Fitting a nanobody to the surface of SlyA

A protein surface that mixes charged and oily groups poses an awkward chemical problem. Burying the oily parts is favorable, but it also strips water from nearby charges, which then need new partners. This nanobody faced such a surface on SlyA, a transcriptional regulator from Alphaproteobacteria.

Target sequence: MTRTAKDHIDTDQADQGPKLGNITSYLLNRIVHRYNQSVKADIKGAGLTTVATRIIVSLKVYGQMTVNELCVHAIAEQPAMSRALDKLEAEGRITRRVSEEDSRSRVVELTESGAALYEQVWPVLTGANETMLKGLSSEDREALQRILMTVLKNIRKNPI

Starting nanobody: EVQLVESGGGVVQPGGSLRLSCAASGFTISKYAMSWVRQAPGKGPEWVSSILANWNITMYADSVKGRFTISRDNSKNTLYLQMNSLRPEDTALYYCAKDRGFGEYWDRSSQGTLVTVSS

Folding the sequences together gives this model.
Amino acid sequence: MTRTAKDHIDTDQADQGPKLGNITSYLLNRIVHRYNQSVKADIKGAGLTTVATRIIVSLKVYGQMTVNELCVHAIAEQPAMSRALDKLEAEGRITRRVSEEDSRSRVVELTESGAALYEQVWPVLTGANETMLKGLSSEDREALQRILMTVLKNIRKNPI
Amino acid sequence: EVQLVESGGGVVQPGGSLRLSCAASGFTISKYAMSWVRQAPGKGPEWVSSILANWNITMYADSVKGRFTISRDNSKNTLYLQMNSLRPEDTALYYCAKDRGFGEYWDRSSQGTLVTVSS
């Protein structure tokens, strides 16, 4: 037995009580907060809030969406979504109409002006994402994506 | 009424080609992101390719990149998948879907079209 009690005890683990950083939910909250802060000035410079940016991106990627679908994708409640959509529509970035599939639903569509905003902010968002992932191998990035999807599946209420 | 009808599947030898079609009715295909998904025997659904709404942006699974081409004809409201250099592992039931999210939620309302690649 060549290990000493000092080597075994001298780890940070042995001298500390529970760390909040070891609780996955605390770590995720800190990551999301820091990411949002890192892009805040640039999206505000484009005249966008976080919710409005998410609306623009979601519509660019998925095309036409219902208001309910946008609430899920943009992580926003109906009142905040309604205000964001009103502003974007007044600025000519989106249009709204009654759904062909369900007359009780309204659908939102991106205009060319809205698509131009996407082109302005998308490099900011992807650049911030690359900075956040700096130093991770391709394998680690794939594992991270898989792990996060598993965690999300455990707690989500909708299939997205 | 929303409907998606796939066609163009069949039996081909390795290295062969097929063109799949997905005729849509009840909605305008160009206003949605559209995807091809396949399901091999004994396996879960696997995303193959997507084309974004109102834009000419296409995406492919690594396993099909360079061999498959997604496209659409808005005048016929039809989505296509050109499959070249087919391999036995491409054998699956292929279907199209409106893409609503992370790729885990597929609103499958169609029977699909079977592609079999065998010698």

Every structure, and every verdict on whether binding rose, fell or held steady, was computed rather than measured. Residues are numbered sequentially along each chain, without an antibody numbering scheme. Each design was made from the best one so far, called the reference, and compared with it. The first reference was the starting nanobody.

1. F27→M/D99→R/R100→S/G101→R seemed to diminish predicted affinity. On the binder, CDR1 lost an aromatic ring, CDR3 position 99 switched from negative to positive, and the next two positions lost and gained an arginine. Neither this design nor the reference could be placed reliably on the target, so no contact explained the decline.

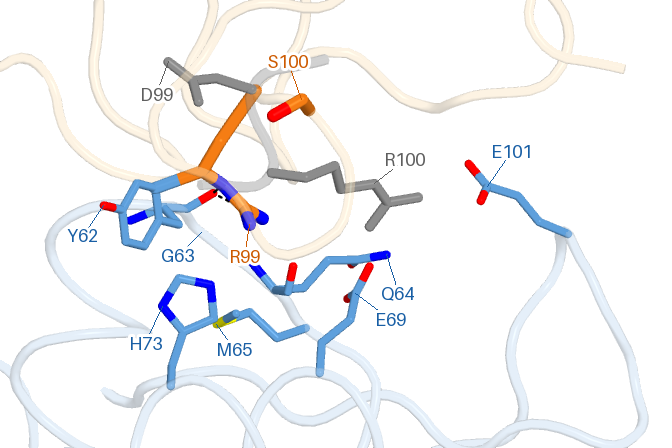
R100→S and D99→R near target Y62, Q64, E69 and E101, with old side chains in gray, new ones in orange and target residues in blue. The close-ups each come from a single predicted structure, whose polar contacts are dashed; the description keeps to bonds found in a majority of the models.

2. As a variant of the reference, K31→E/R100→K was predicted to be a weaker binder. The first substitution reversed a charge in CDR1, while the second kept a positive charge but changed the group carrying it. The binding geometry remained uncertain, and this comparison could not separate the two effects.

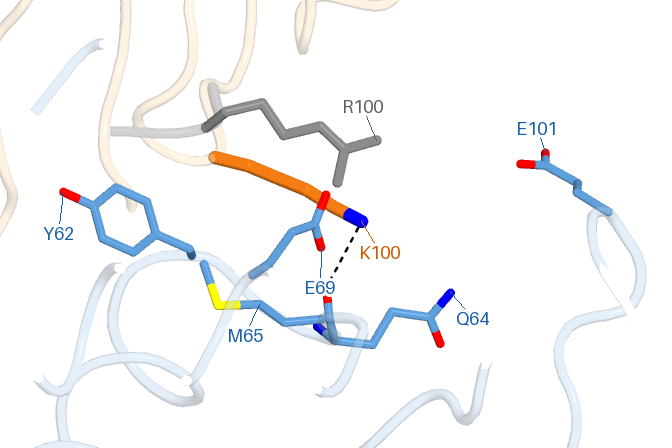
R100→K with target Y62, Q64, M65, E69 and E101.

3. Applied to this binder, G26→S/N54→R/W55→Y/E104→W was predicted to be detrimental. It replaced a flexible glycine in CDR1, gave CDR2 a positive charge and a smaller aromatic, and exchanged an acid at 104 for a bulky ring system. With no dependable model of either complex, the cause stayed unclear.

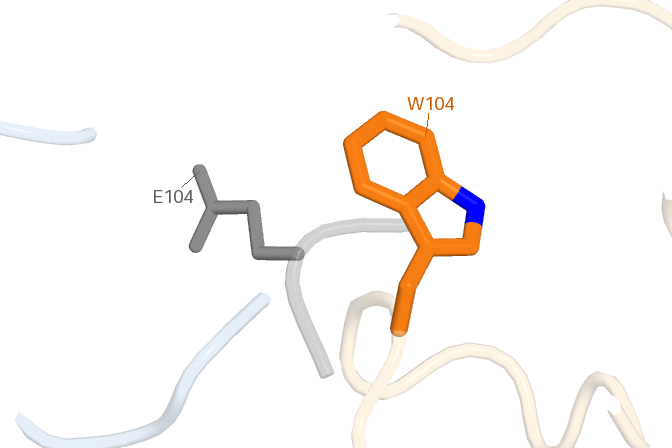
E104→W, with the old binder laid onto the new pose and no target residue close enough to draw.

4. T28→Q/W55→Y/K98→E/F102→W appeared to lower computed affinity. It lengthened a polar side chain in CDR1, reversed a CDR3 charge and resized two aromatics. Like the previous design it put tyrosine at binder position 55, but neither isolated that substitution or gave trustworthy contacts.

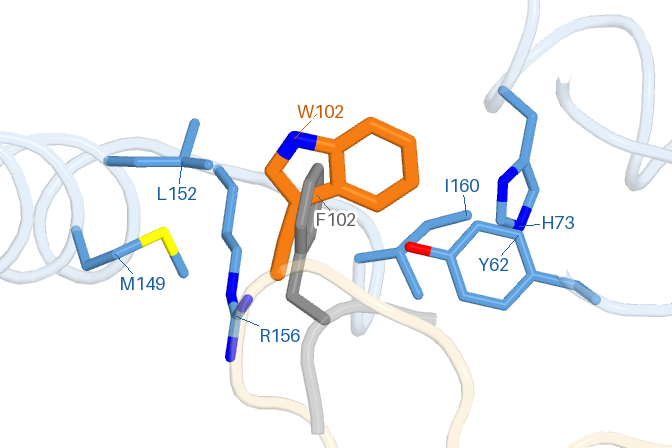
F102→W among target Y62, H73, M149, L152, R156 and I160.

5. Y105→F made a weaker binder in the prediction. This substitution, in the stretch following CDR3 residues 98 and 99, removed only a hydroxyl group. The hydroxyl may have helped through hydrogen bonding or solvation, although no partner could be assigned without a settled pose.

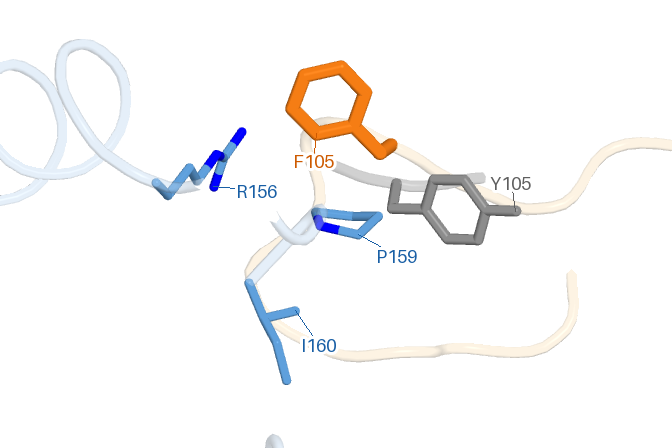
Y105→F beside target R156, P159 and I160.

6. A33→V/Y105→V was predicted to harm binding. Valine added branched bulk to a small CDR1 position and took the aromatic ring away from position 105. Either could have mattered, and the modelled complexes were too uncertain to say which.

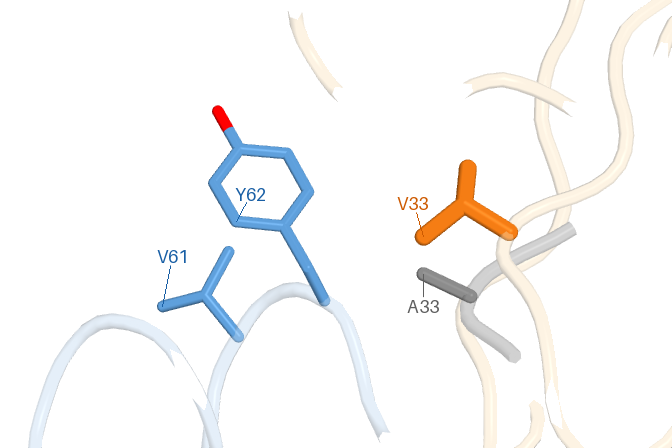
A33→V next to target V61 and Y62.

7. L52→F/W55→F seemed to reduce modelled affinity. Both CDR2 positions stayed hydrophobic, but 52 grew while 55 shrank and lost its ring NH. Keeping the loop oily was apparently not enough, though there were no reliable contacts to show why.

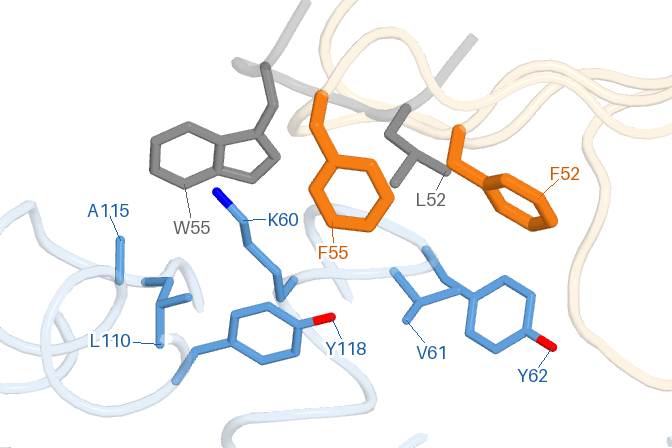
W55→F and L52→F with target K60, V61, Y62, L110, A115 and Y118.

8. Compared with the reference, R100→Y was expected to bind less well. A neutral aromatic replaced a long, flexible, positively charged side chain. That suggested a use for charge or flexibility at binder position 100, but the placement on the target was again unresolved.

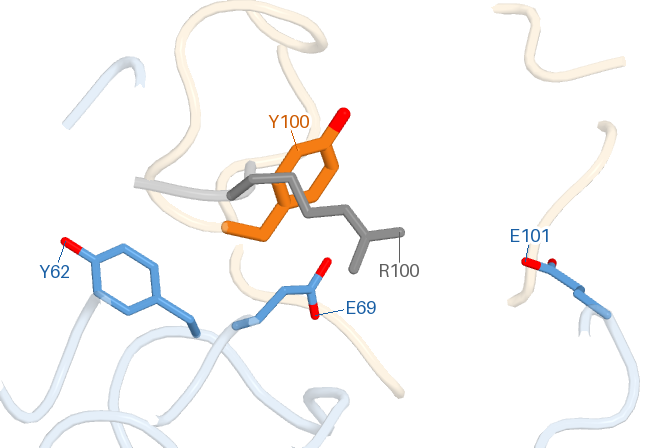
R100→Y near target Y62, E69 and E101.

9. N56→D was predicted to be roughly neutral for binding. This CDR2 substitution added a negative charge with almost no change in shape. It brought no clearer picture of the complex, and the starting nanobody remained the reference.

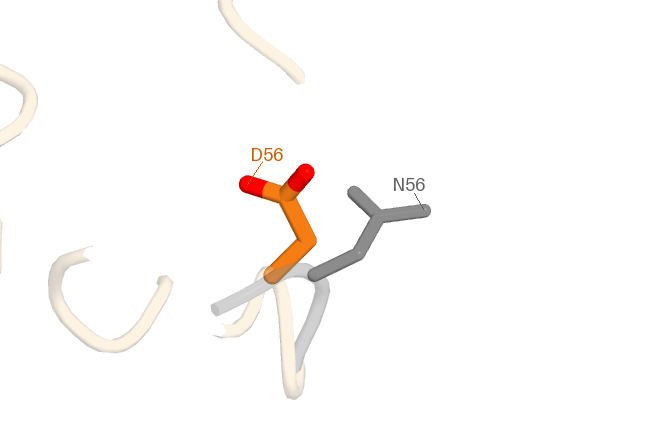
N56→D, with no target residue near enough to be drawn.

10. R100→K seemed to enhance predicted affinity, and this design became the reference. Where the arginine version had no dependable pose, binder K100 now lay against target E69, formed a salt bridge with it, and hydrogen-bonded through its backbone to target H73. Both residues are positive, so lysine's compact ammonium group may have fitted better than arginine's broad, flat guanidinium. Design 2 had included the same substitution, which now pointed to K31→E as the source of that loss.

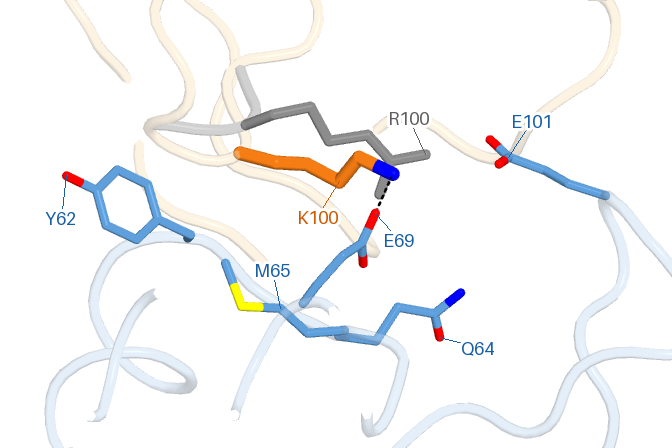
R100→K shown against target Y62, Q64, M65, E69 and E101.

11. As a variant of the new reference, T28→I/A33→D/L52→Y/F102→L was predicted to be a far weaker binder, and the complex lost its definition. In the reference, binder T28 had hydrogen-bonded to target E100, while A33 had rested on target Y62 and shared a backbone-to-backbone hydrogen bond with it. Binder L52 had contacted target V61, and F102 had spanned target E69, V72, H73, P159 and I160. Removing the hydroxyl at 28, burying a charge at 33, crowding 52 or shrinking 102 could each have hurt, but none was tested alone.

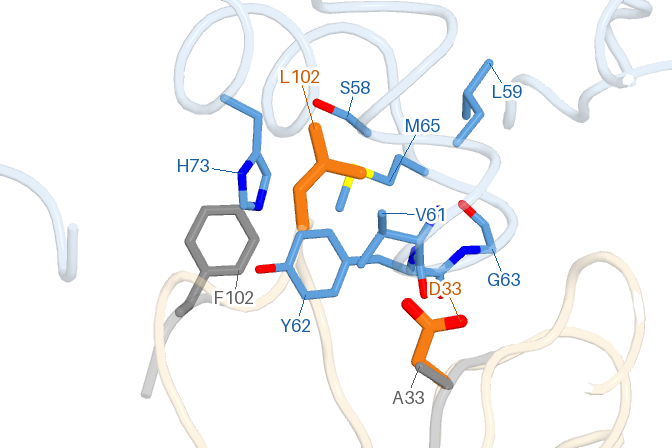
F102→L and A33→D, with the variant laid onto the earlier design's pose, near target V61, Y62, M65 and H73.

12. W55→F/F102→L was predicted to be detrimental to binding, and it too left no reliable pose. Binder W55 had lain against target K60, L110 and A115 and hydrogen-bonded to the K60 backbone, a bond that phenylalanine's side chain cannot make. Leucine at 102 also offered less surface than the ring it replaced. The blame could not be divided between them.

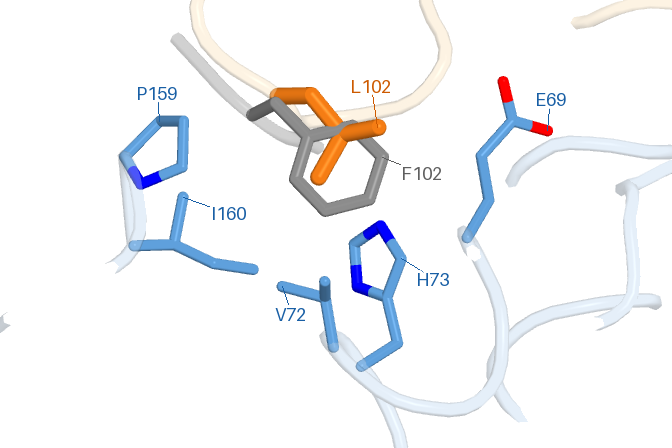
F102→L amid target E69, V72, H73, P159 and I160.

13. Y32→F/N56→D/I57→T/K98→R appeared to raise computed affinity, and all four substitutions were carried forward. In CDR1, F32 kept tyrosine's packing against target Q64 but lost its hydrogen bond. In CDR2, position 56 still had no lasting contact, and T57 gave up isoleucine's glancing touch on target K60. In CDR3, R98 preserved the salt bridge to target E101. Binder W55 also lost its hydrogen bond to the target K60 backbone. Arginine may have paired better with E101, but the contacts did not explain the gain.

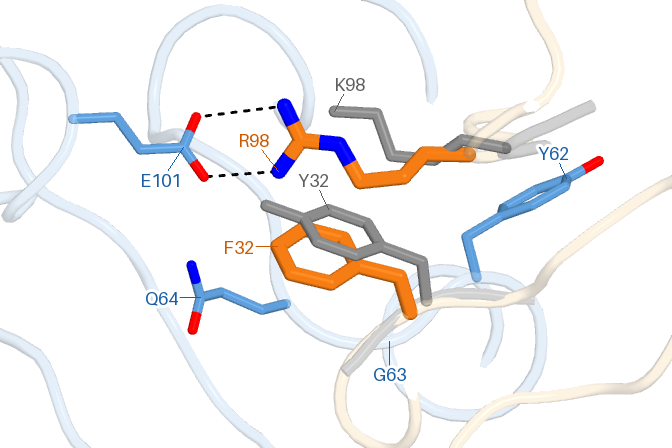
Y32→F and K98→R with target Y62, G63, Q64 and E101.

14. F32→Q/R98→N/G101→N/F102→V gave a much weaker binder in the prediction, with no credible placement on the target. It removed the ring against target Q64, the charge paired with target E101, and the ring reaching from target E69 to I160. It also added a side chain at binder G101, which had just grazed target Y62, H73 and I160 and may have had little spare room. Any of these changes could have contributed.

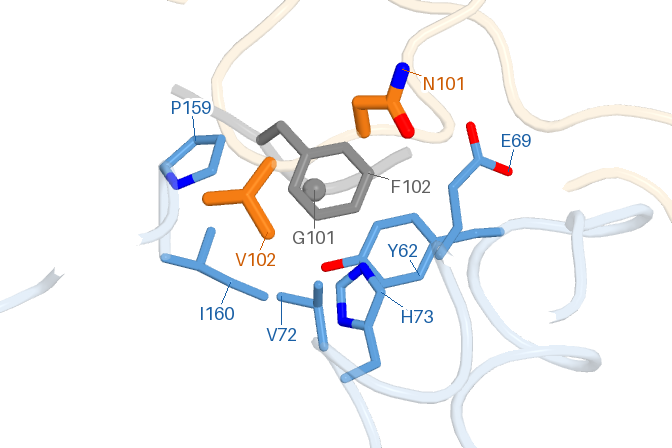
F102→V and G101→N, with the variant laid onto the earlier design's pose, among target Y62, E69, V72, H73, P159 and I160.

15. Applied to the reference, W55→D/W106→F was predicted to be beneficial, and both substitutions were kept. Binder W55 had packed against target K60 and A115, whereas D55 formed a salt bridge with K60. Framework position 106 made no persistent target contact before or after. Elsewhere, binder K100 gained a hydrogen bond to the backbone of target Q64, the F102 backbone gained one to target Y62, and E104 settled against target M149. The new charge pair was a plausible cause, although F106 might have helped indirectly by repositioning its neighbors.

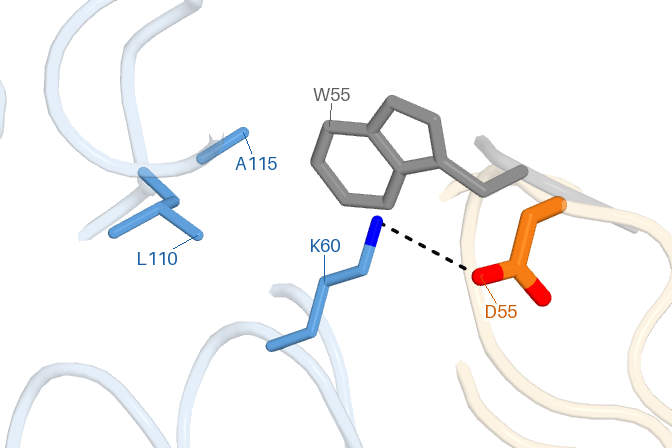
W55→D beside target K60, L110 and A115.

16. R108→N seemed to diminish predicted affinity and was not kept. Binder framework residue R108 had formed a salt bridge with target E101, while the shorter, neutral asparagine found no stable partner. Binder E104 also lost its packing against target M149. Because this was a single substitution, it suggested that the arginine mattered even with binder R98 already serving the same glutamate.

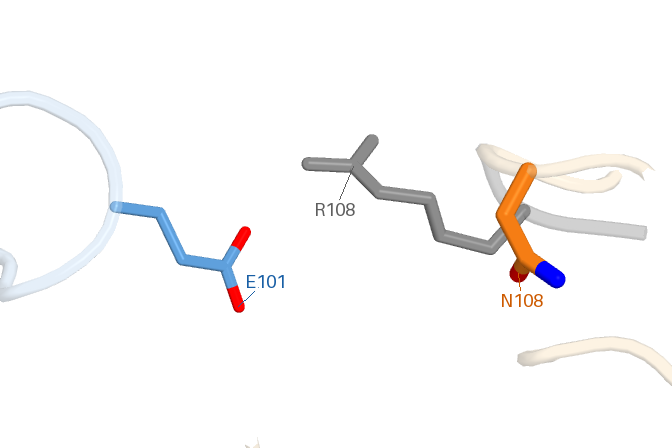
R108→N with target E101.

The best design overall was design 15, which carried Y32→F/W55→D/N56→D/I57→T/K98→R/R100→K/W106→F. It was predicted to bind far better than the starting nanobody, and its interface was modelled with confidence.

Final sequence: EVQLVESGGGVVQPGGSLRLSCAASGFTISKFAMSWVRQAPGKGPEWVSSILANDDTTMYADSVKGRFTISRDNSKNTLYLQMNSLRPEDTALYYCARDKGFGEYFDRSSQGTLVTVSS

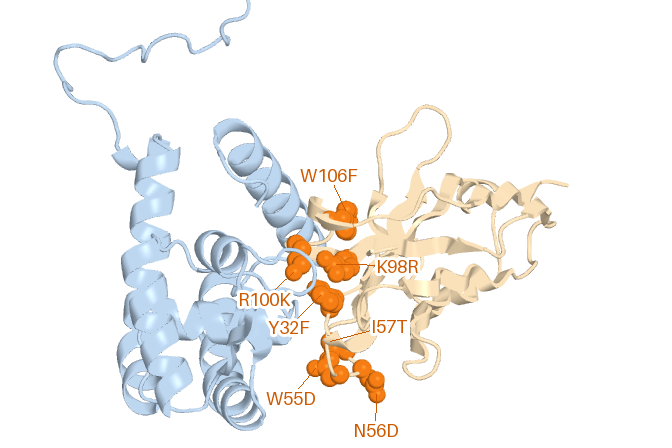
The whole final complex, with the target in pale blue, the binder in pale orange and the side chains that differ from the start as orange spheres.

Against this target, the predictions favored matching charges across the site. The clearest cases were binder K100 against target E69, where lysine did better than arginine or tyrosine, and binder R108 against target E101. Binder R98 also engaged E101, and binder K31 paired with target E109, which may explain the cost of an acid at 31. The target's lysines were met by acids, with binder D55 on K60 and binder E104 on K153, though neither position was changed alone. The matching was imperfect: binder K31, D62 and D107 sat near like charges on target R97, E142 and E69, respectively.

Between the charges, the favored design combined backbone pairing with close packing. Binder K31 and A33 made backbone-to-backbone hydrogen bonds with target Q64 and Y62, supported by binder F32 on Q64 and L52 on target V61. Two binder aromatics covered a hydrophobic patch that included the target's C-terminus, with F102 on M149 and I160, and Y105 on P159 and I160.

The predictions argued most directly against removing the hydroxyl of binder Y105 or the positive charge at 100 or 108, and against reversing the charge at 31. Every design that enlarged A33, L52 or G101, removed the positive charge at 98, or replaced F102 also fared worse, although those substitutions always came with others. The safest reading was to keep 33 and 101 small, leucine at 52 and phenylalanine at 102, and to give the surrounding target charges partners of the opposite sign.